A threonine on a surface helix sat in the middle of the binding site, with an aspartate one turn before it and a loop and a strand just after it. It belonged to the target, a cytidyltransferase-like domain-containing protein from Acaidaminobacter's place in this exercise being that of a fixed surface, against which a helical minibinder of 63 residues was varied. All the structures and binding effects described here were computed, and none was measured.

Target sequence: MTEVNKNKDKVSEKPCCGLVIGKFMPLHLGHVALIRFALKRCKQLTVAVVSKPSDPISFEVRLGWFEKLFKGAVTVKVVDLKAVHLPVTGGHTPEAEAAWTRYFAEAFPETDILFSSESYGDVLATALGIPHCLYDPNRNGHPVSGAQIRRNPEAYRDYLPEIVYKDLIKVHS

Starting binder: MTPDEVRRIVLEILRSDIRLREFDEIMDELARKAKESGFTPKELRKLKAMRENARRYLERNAR

Co-folded model of the target and the binder:
Amino acid sequence: MTEVNKNKDKVSEKPCCGLVIGKFMPLHLGHVALIRFALKRCKQLTVAVVSKPSDPISFEVRLGWFEKLFKGAVTVKVVDLKAVHLPVTGGHTPEAEAAWTRYFAEAFPETDILFSSESYGDVLATALGIPHCLYDPNRNGHPVSGAQIRRNPEAYRDYLPEIVYKDLIKVHS
Amino acid sequence: MTPDEVRRIVLEILRSDIRLREFDEIMDELARKAKESGFTPKELRKLKAMRENARRYLERNAR
């Protein structure tokens, strides 16, 4: 089946390069669902992991989770807050948004679409001039924070991949 | 009018107490000015994305 004209008719396929941003402390099943959703809707997916020296879970541990769960299906890159001097919290100030926008435009110039579960993703995607695909599969659930999970991993085991749970019970001690 | 100027305007709108009807009116005017300024098809697609993102944000955070 050699149809050059049919190949042209499929030019409007999925965006090439998606981006997901987060701390992933820990990576939980809500994050896994978001990433799997994004993988179906773009040709390549980058996961930007925000990291700083005071984080209770190292970037290297988090990278290991992505490697085992996604087996190279995503590209993982670190956003090292110490090295890039980015604002830690988004107070939605113009200065903070400008800094994050400049950083992402320079570090991820290939990004065609942002995937997130948060309305702040609309602000970032607007600043970058790209679409934002808001994915919130648990519309009536109570979002479980990474801090809650870290304080009591055993209580949140059903929200965690097994490899993540095992690492958390080691770190928790 | 340039794409960077449009981006800055939309970001300022997100920090305002604008109503959605006022937002839609401003974005309609920005779209007209962008066409008059010779925005490329790619730049017009970015403007459409910015409008969609901004509107969704305002709907969640509007008073």

The binder met the Acidaminobacter protein with its first and third helices. From helix 1, V10, L11 and L14 gathered around that threonine, target T126, while R7 reached target A127 and R15 paired with target E97. From helix 3, A49 lay against target P131, M50 against T126, and Y57 and R60 near target S119. Binder N53 and R56 touched target D122 and made hydrogen bonds to the target's backbone. Each mutant was made from the best design so far, called the parent, and compared with it.

According to the prediction, the mutant combining R15Y, R56L, R60Q and N61D bound the target far worse than the starting design. In the parent, R15 and R56 had formed salt bridges with target E97 and D122, R60 had rested on target S119 and L134, and N61 had only grazed S119. The mutant could not be placed reliably on the target. Removing arginines and adding an acid plausibly suited this acidic patch poorly, but no single substitution could be blamed.

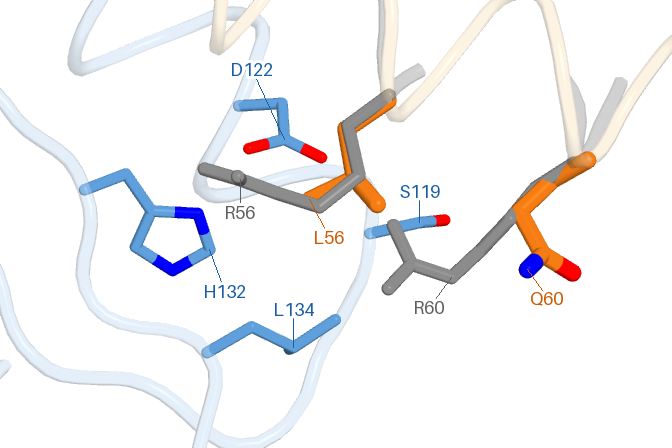
R60Q and R56L are laid onto the parent's pose near target S119, D122, H132 and L134, with old side chains gray, new ones orange and target residues blue. In every panel, a dashed line is a polar contact in that particular model; the text goes by what most predictions agree on, which may be fewer bonds.

With M50Q, predicted binding went up. The methionine in helix 3 had simply leaned on target T126. Glutamine kept that contact, reached target G129 and added a hydrogen bond to the backbone of T126. It has about the reach of methionine but ends in an amide, which probably made better use of the exposed backbone near the end of the target helix. This mutant became the parent.

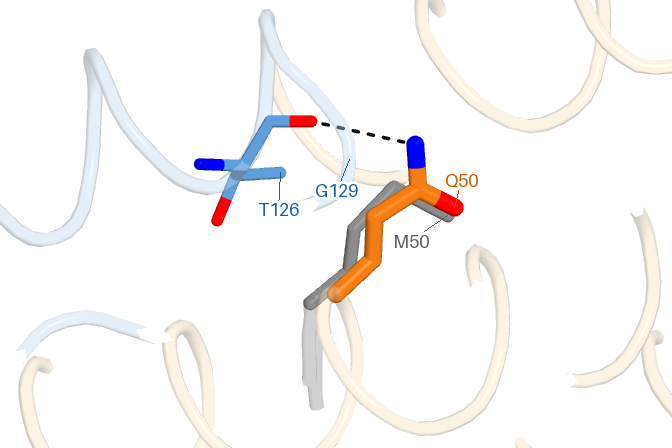
M50Q is shown with target T126 and G129.

The takeaway for L20Y was that modelled binding deteriorated sharply. L20, in binder helix 2, had no lasting contact with the target, yet the mutant had no dependable pose. The contacts did not explain this, though the larger ring may have disturbed the binder's own fold.

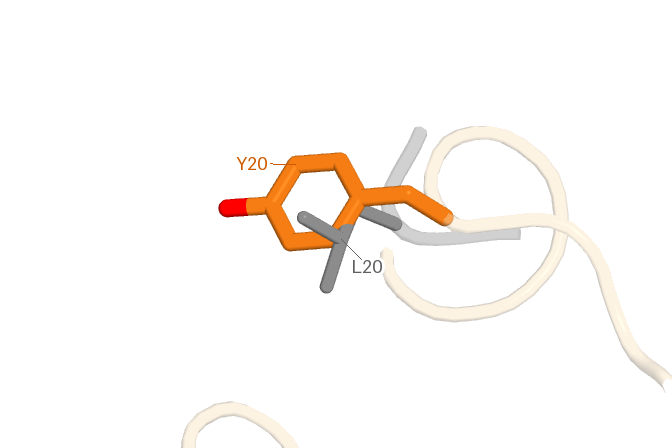
L20Y is shown with no target residue close enough to draw.

The Y57S form of the binder was expected to grip the target far less tightly. The tyrosine had spread from helix 3 across target S119, D122 and V123, and with serine no convincing complex emerged. Serine retains a hydroxyl but gives up the ring, so the broad aromatic surface and its reach were probably what mattered.

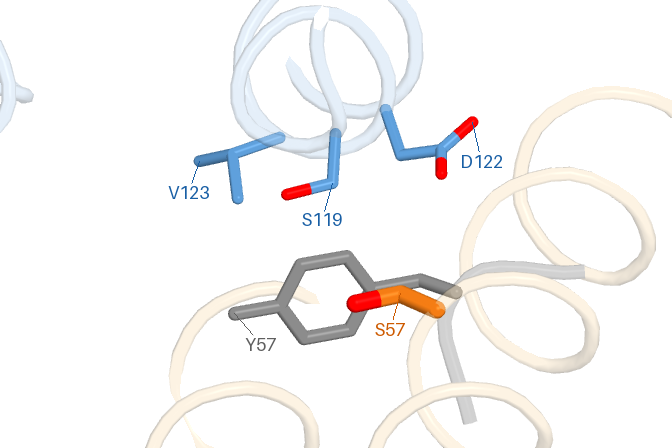
Y57S appears beside target S119, D122 and V123.

By the prediction, the A49L mutant bound far worse than the parent. The alanine's methyl group had fitted against target I130 and P131, where helix 3 passed the loop. Leucine left the binding pose uncertain, which suggested that this close approach had no room for a bulky side chain.

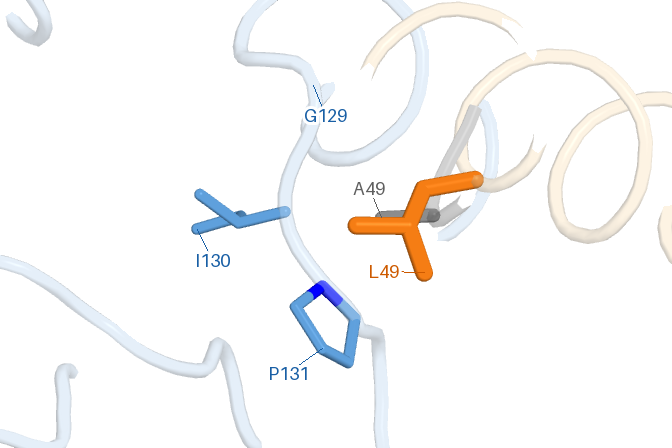
A49L is drawn with target G129, I130 and P131.

For R7M, computed binding went down. In the parent, R7 of helix 1 had touched target A127. Methionine touched target A98 and T101 as well, and the binder shifted. Binder D4 gained a salt bridge with target R102 and L11 met A98, but binder R8 came close to the like charge of R102. Meanwhile V10 and L11 came away from target T126, and Q50 lost its hydrogen bond there. The new contacts apparently did not repay the looser hold on the centre of the site.

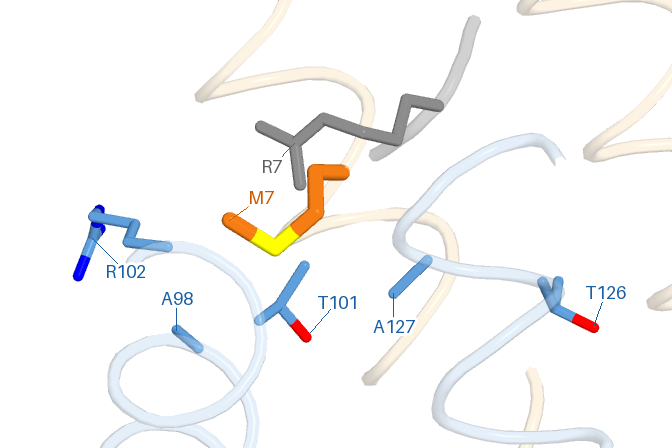
R7M is shown among target A98, T101, R102, T126 and A127.

The upshot of A54L was a steep deterioration in predicted binding. A54, in helix 3, had only brushed target T126, and the leucine mutant could not be positioned with any certainty. A light contact need not mean a cavity waiting to be filled: leucine may have crowded either the target or the binder's neighbouring helix.

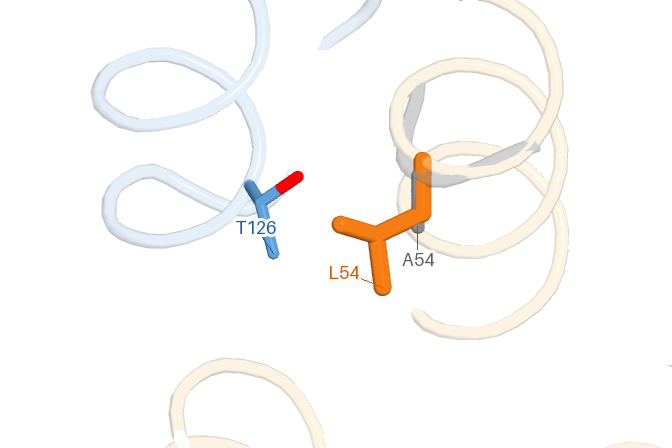
A54L is laid onto the parent's pose beside target T126.

The K46R form gripped the target less tightly in the model. Lysine and arginine both lay against target G129 from helix 3, so the substitution kept the charge and gained no new partner. Farther along the helix, binder R60 lost a salt bridge that it had made with target D136 in the parent. The larger end group may have nudged the helix, although the local contact gave no clear reason.

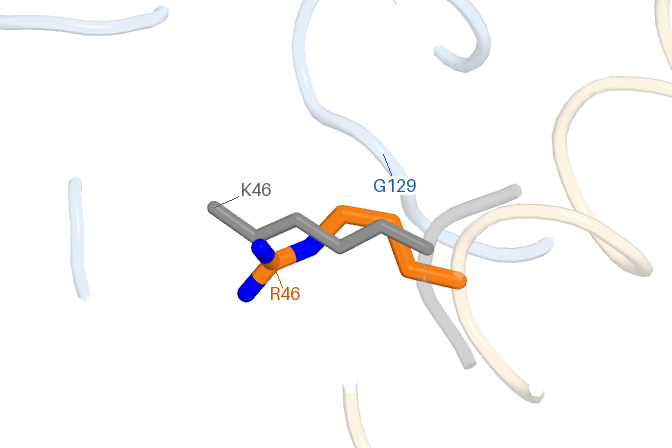
K46R appears next to target G129.

According to the calculation, the R56Q mutant bound worse than the parent. This helix 3 arginine had done several jobs, touching target D122 and L134, pairing its charge with D122 and hydrogen bonding to the backbone of target H132. Glutamine offered only a hydrogen bond to D122. Binder R60 switched its salt bridge from target D136 to D122, but that seemingly could not replace the arginine's link between the target's helix and strand.

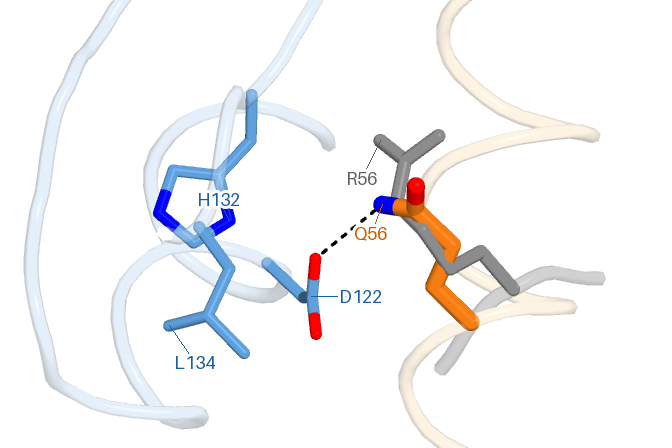
R56Q is drawn with target D122, H132 and L134.

With V6A, expected binding went far down. V6, in helix 1, had made no regular contact with the target, so no lost interface contact accounted for the mutant's unsettled pose. One possibility was that valine helped pack the binder's helices together and alanine left a gap.

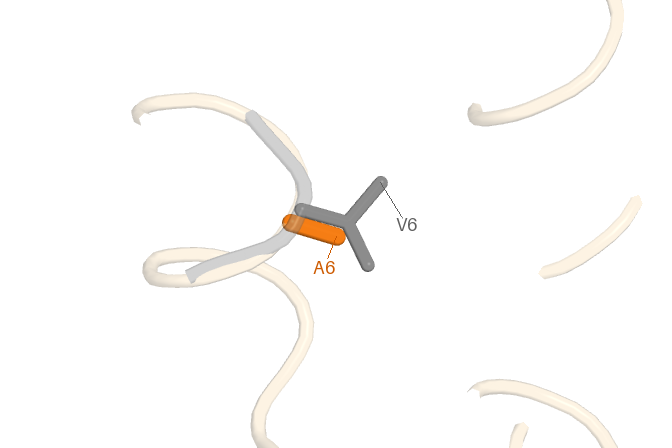
V6A is shown without target residues, none being near enough to draw.

The result for L14K was that computed binding deteriorated greatly. The leucine in helix 1 had rested on target V123, and the lysine mutant yielded no trustworthy pose. Placing a charged amine against a hydrophobic side chain costs it some of its surrounding water, which was a likely source of the loss.

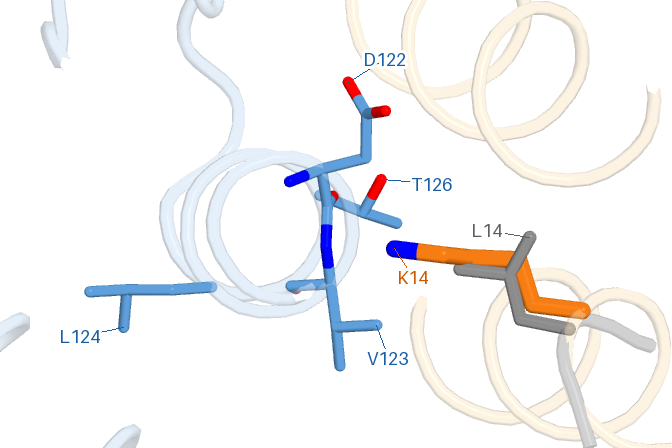
L14K is laid onto the parent's pose near target D122, V123, L124 and T126.

The V10M form was predicted to hold the target less tightly. Methionine contacted target T126 from helix 1, as valine had. Around it, however, binder L11 lost its contact with T126 while binder N53 gained one. The longer, more flexible side chain probably rearranged a hydrophobic cluster that compact valine had fitted better.

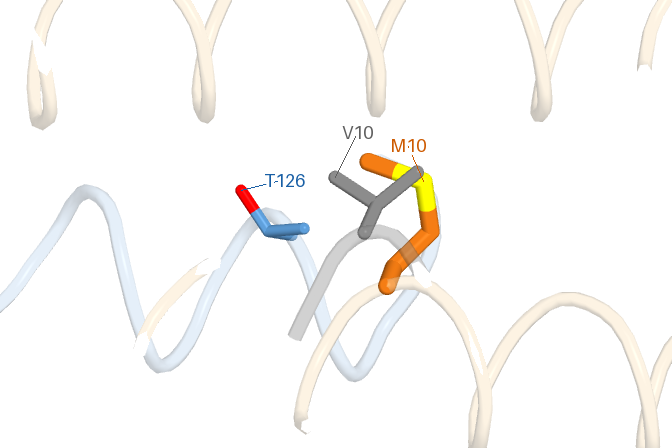
V10M appears beside target T126.

According to the prediction, the K46S mutant bound far better than the parent. Lysine had merely lain against target G129, whereas serine made a hydrogen bond to that residue's backbone. The gain came even though binder Q50 lost its hydrogen bond to target T126. Taken with K46R, this suggested that a short polar side chain suited the loop better than a long, positively charged one. The mutant, carrying M50Q and K46S, became the parent.

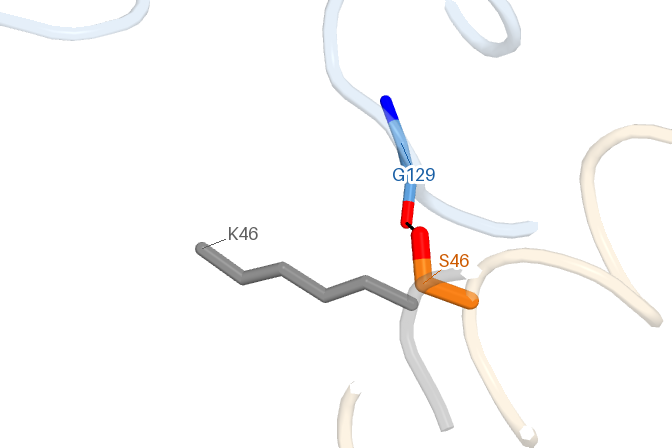
K46S is shown with target G129.

With R7T, I13M, L14I and R60E together, predicted binding went up. In helix 1, T7 settled on target A127, where arginine had by then only skimmed the surface. Position 13 stayed out of regular contact, and I14 merely grazed target V123 and T126, against which leucine had packed. In helix 3, R60 had touched target L134 and paired with D136, whereas E60 sat near the like charge of target D122. Binder Q50 regained its hydrogen bond to T126. Several of these changes looked unfavourable, and no one substitution could be credited, but all four passed into the new parent.

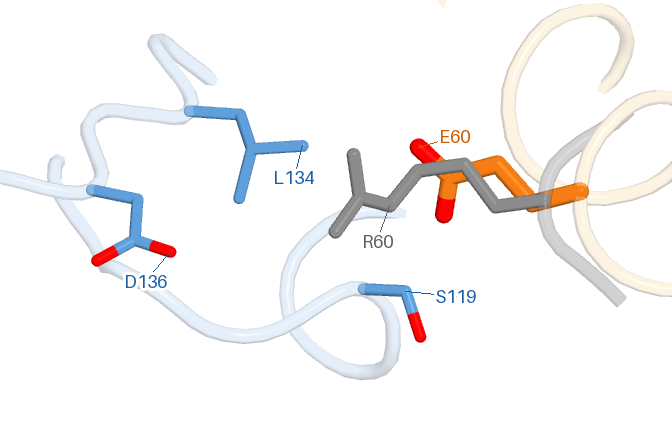
R60E is drawn with target S119, L134 and D136.

The takeaway for Q50T was a large deterioration in modelled binding. Glutamine had contacted target T126 and G129 and hydrogen bonded to the T126 backbone, while threonine scarcely reached either residue. Since methionine had also reached T126, position 50 appeared to need length first, with a polar tip as a further benefit.

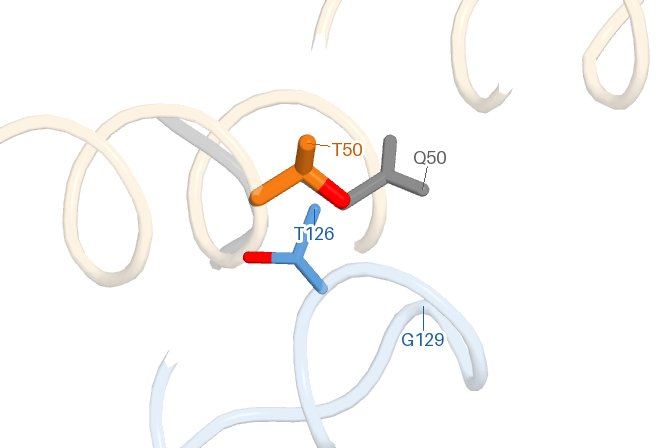
Q50T appears with target T126 and G129.

The L11K form was computed to grip the target much less tightly. The helix 1 leucine had covered target T126 and A127. Lysine kept only the A127 contact, and binder Q50 lost its backbone hydrogen bond to T126. A slender, charged chain seemed a poor replacement for a branched hydrophobic one so near the central threonine.

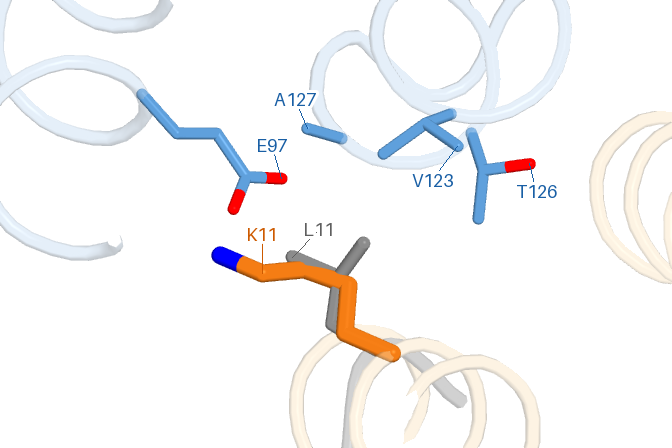
L11K is shown near target E97, V123, T126 and A127.

In the prediction, the L11R mutant bound far worse than the parent. Arginine formed a salt bridge with target E97 and still touched A127, but it gave up leucine's contact with T126. Binder Q50 again lost its hydrogen bond, and binder A49 came away from target I130. Both charged replacements thus pointed to hydrophobic packing as the job of position 11, for which even a new salt bridge did not compensate.

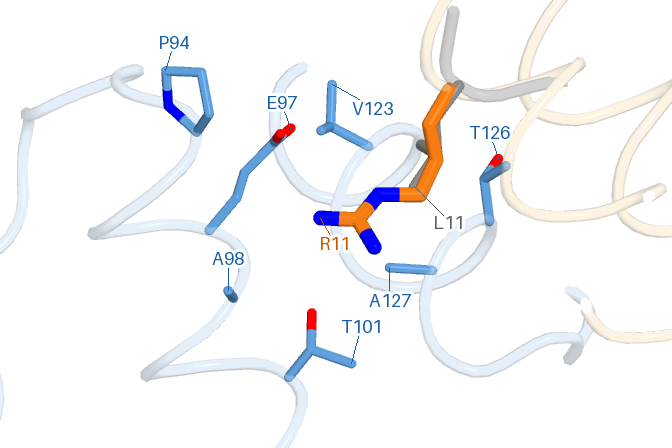
L11R is drawn among target P94, E97, A98, T101, V123, T126 and A127.

For N53S, expected binding went down steeply. The asparagine in helix 3 had hydrogen bonded to the backbone of target I130 and H132. Serine still touched target D122 but made neither bond. An amide can donate and accept hydrogen bonds much as a neighbouring strand would, and serine was probably too short to do the same.

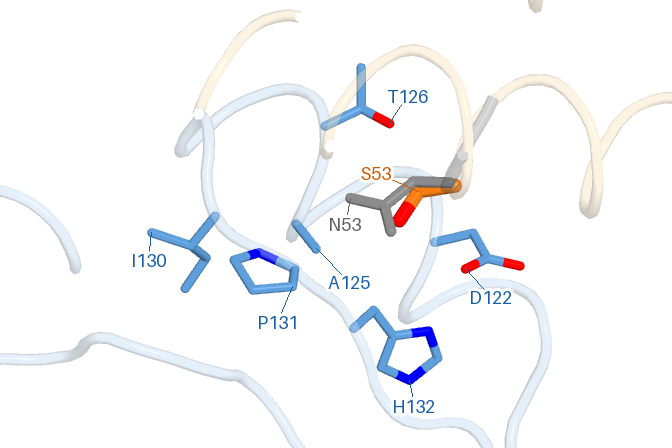
N53S is shown with target D122, A125, T126, I130, P131 and H132.

The upshot of E60K was that predicted binding held about steady, so the parent was kept. Glutamate had sat near the negative charge of target D122, while lysine rested against target S119. Removing an apparent repulsion brought no clear gain, perhaps because side chains at this end of helix 3 were mobile and screened by water.

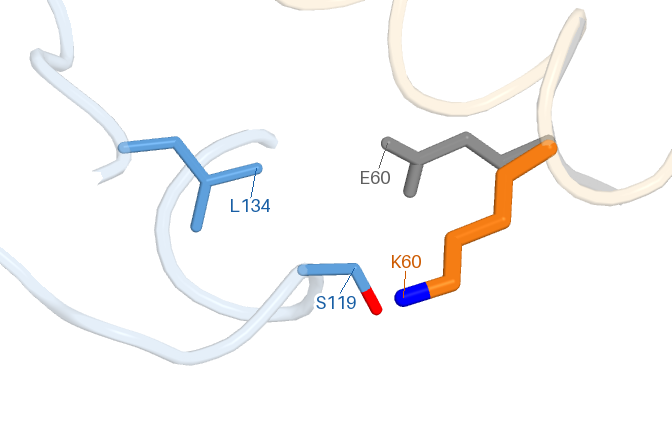
E60K appears beside target S119 and L134.

The best design overall carried R7T, I13M, L14I, K46S, M50Q and R60E. It was predicted to bind far better than the starting design, and its interface was modelled with confidence.

Final binder: MTPDEVTRIVLEMIRSDIRLREFDEIMDELARKAKESGFTPKELRSLKAQRENARRYLEENAR

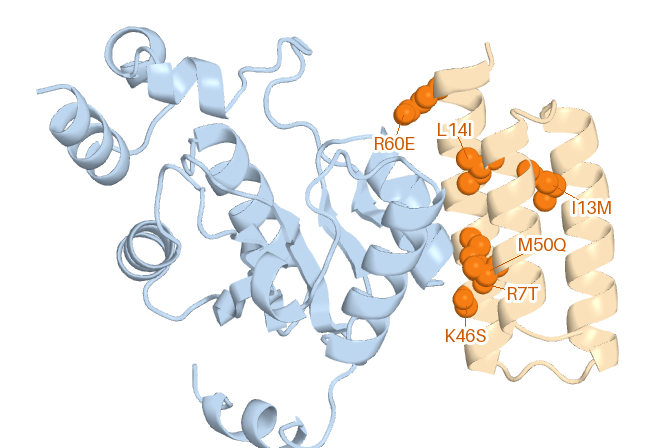
The whole final complex is shown with the target pale blue, the binder pale orange and the side chains that differ from the start as orange spheres.

Taken together, the predictions favored a binder that combined hydrophobic packing on the target helix with hydrogen bonds to the exposed backbone beyond it. On helix 1, that meant compact V10 and branched L11 around target T126 and A127, flanked by T7 and by R15 with its salt bridge to target E97, although the value of those flanking residues was never isolated. On helix 3, it meant polar side chains of matching length: short S46 for target G129, longer Q50 for T126, and N53 for I130 and H132. Binder R56 supplied charge and reach at target D122, and Y57 a broad ring over S119, D122 and V123. Position 60 tolerated either charge.

The predictions disfavored positive charges at binder positions 11 and 14, bulk in place of A49 or A54, methionine at 7 or 10, and shorter side chains at 50, 53, 56 and 57. They also argued for keeping V6 and L20, whose substitution was costly despite their lack of steady contact with the target.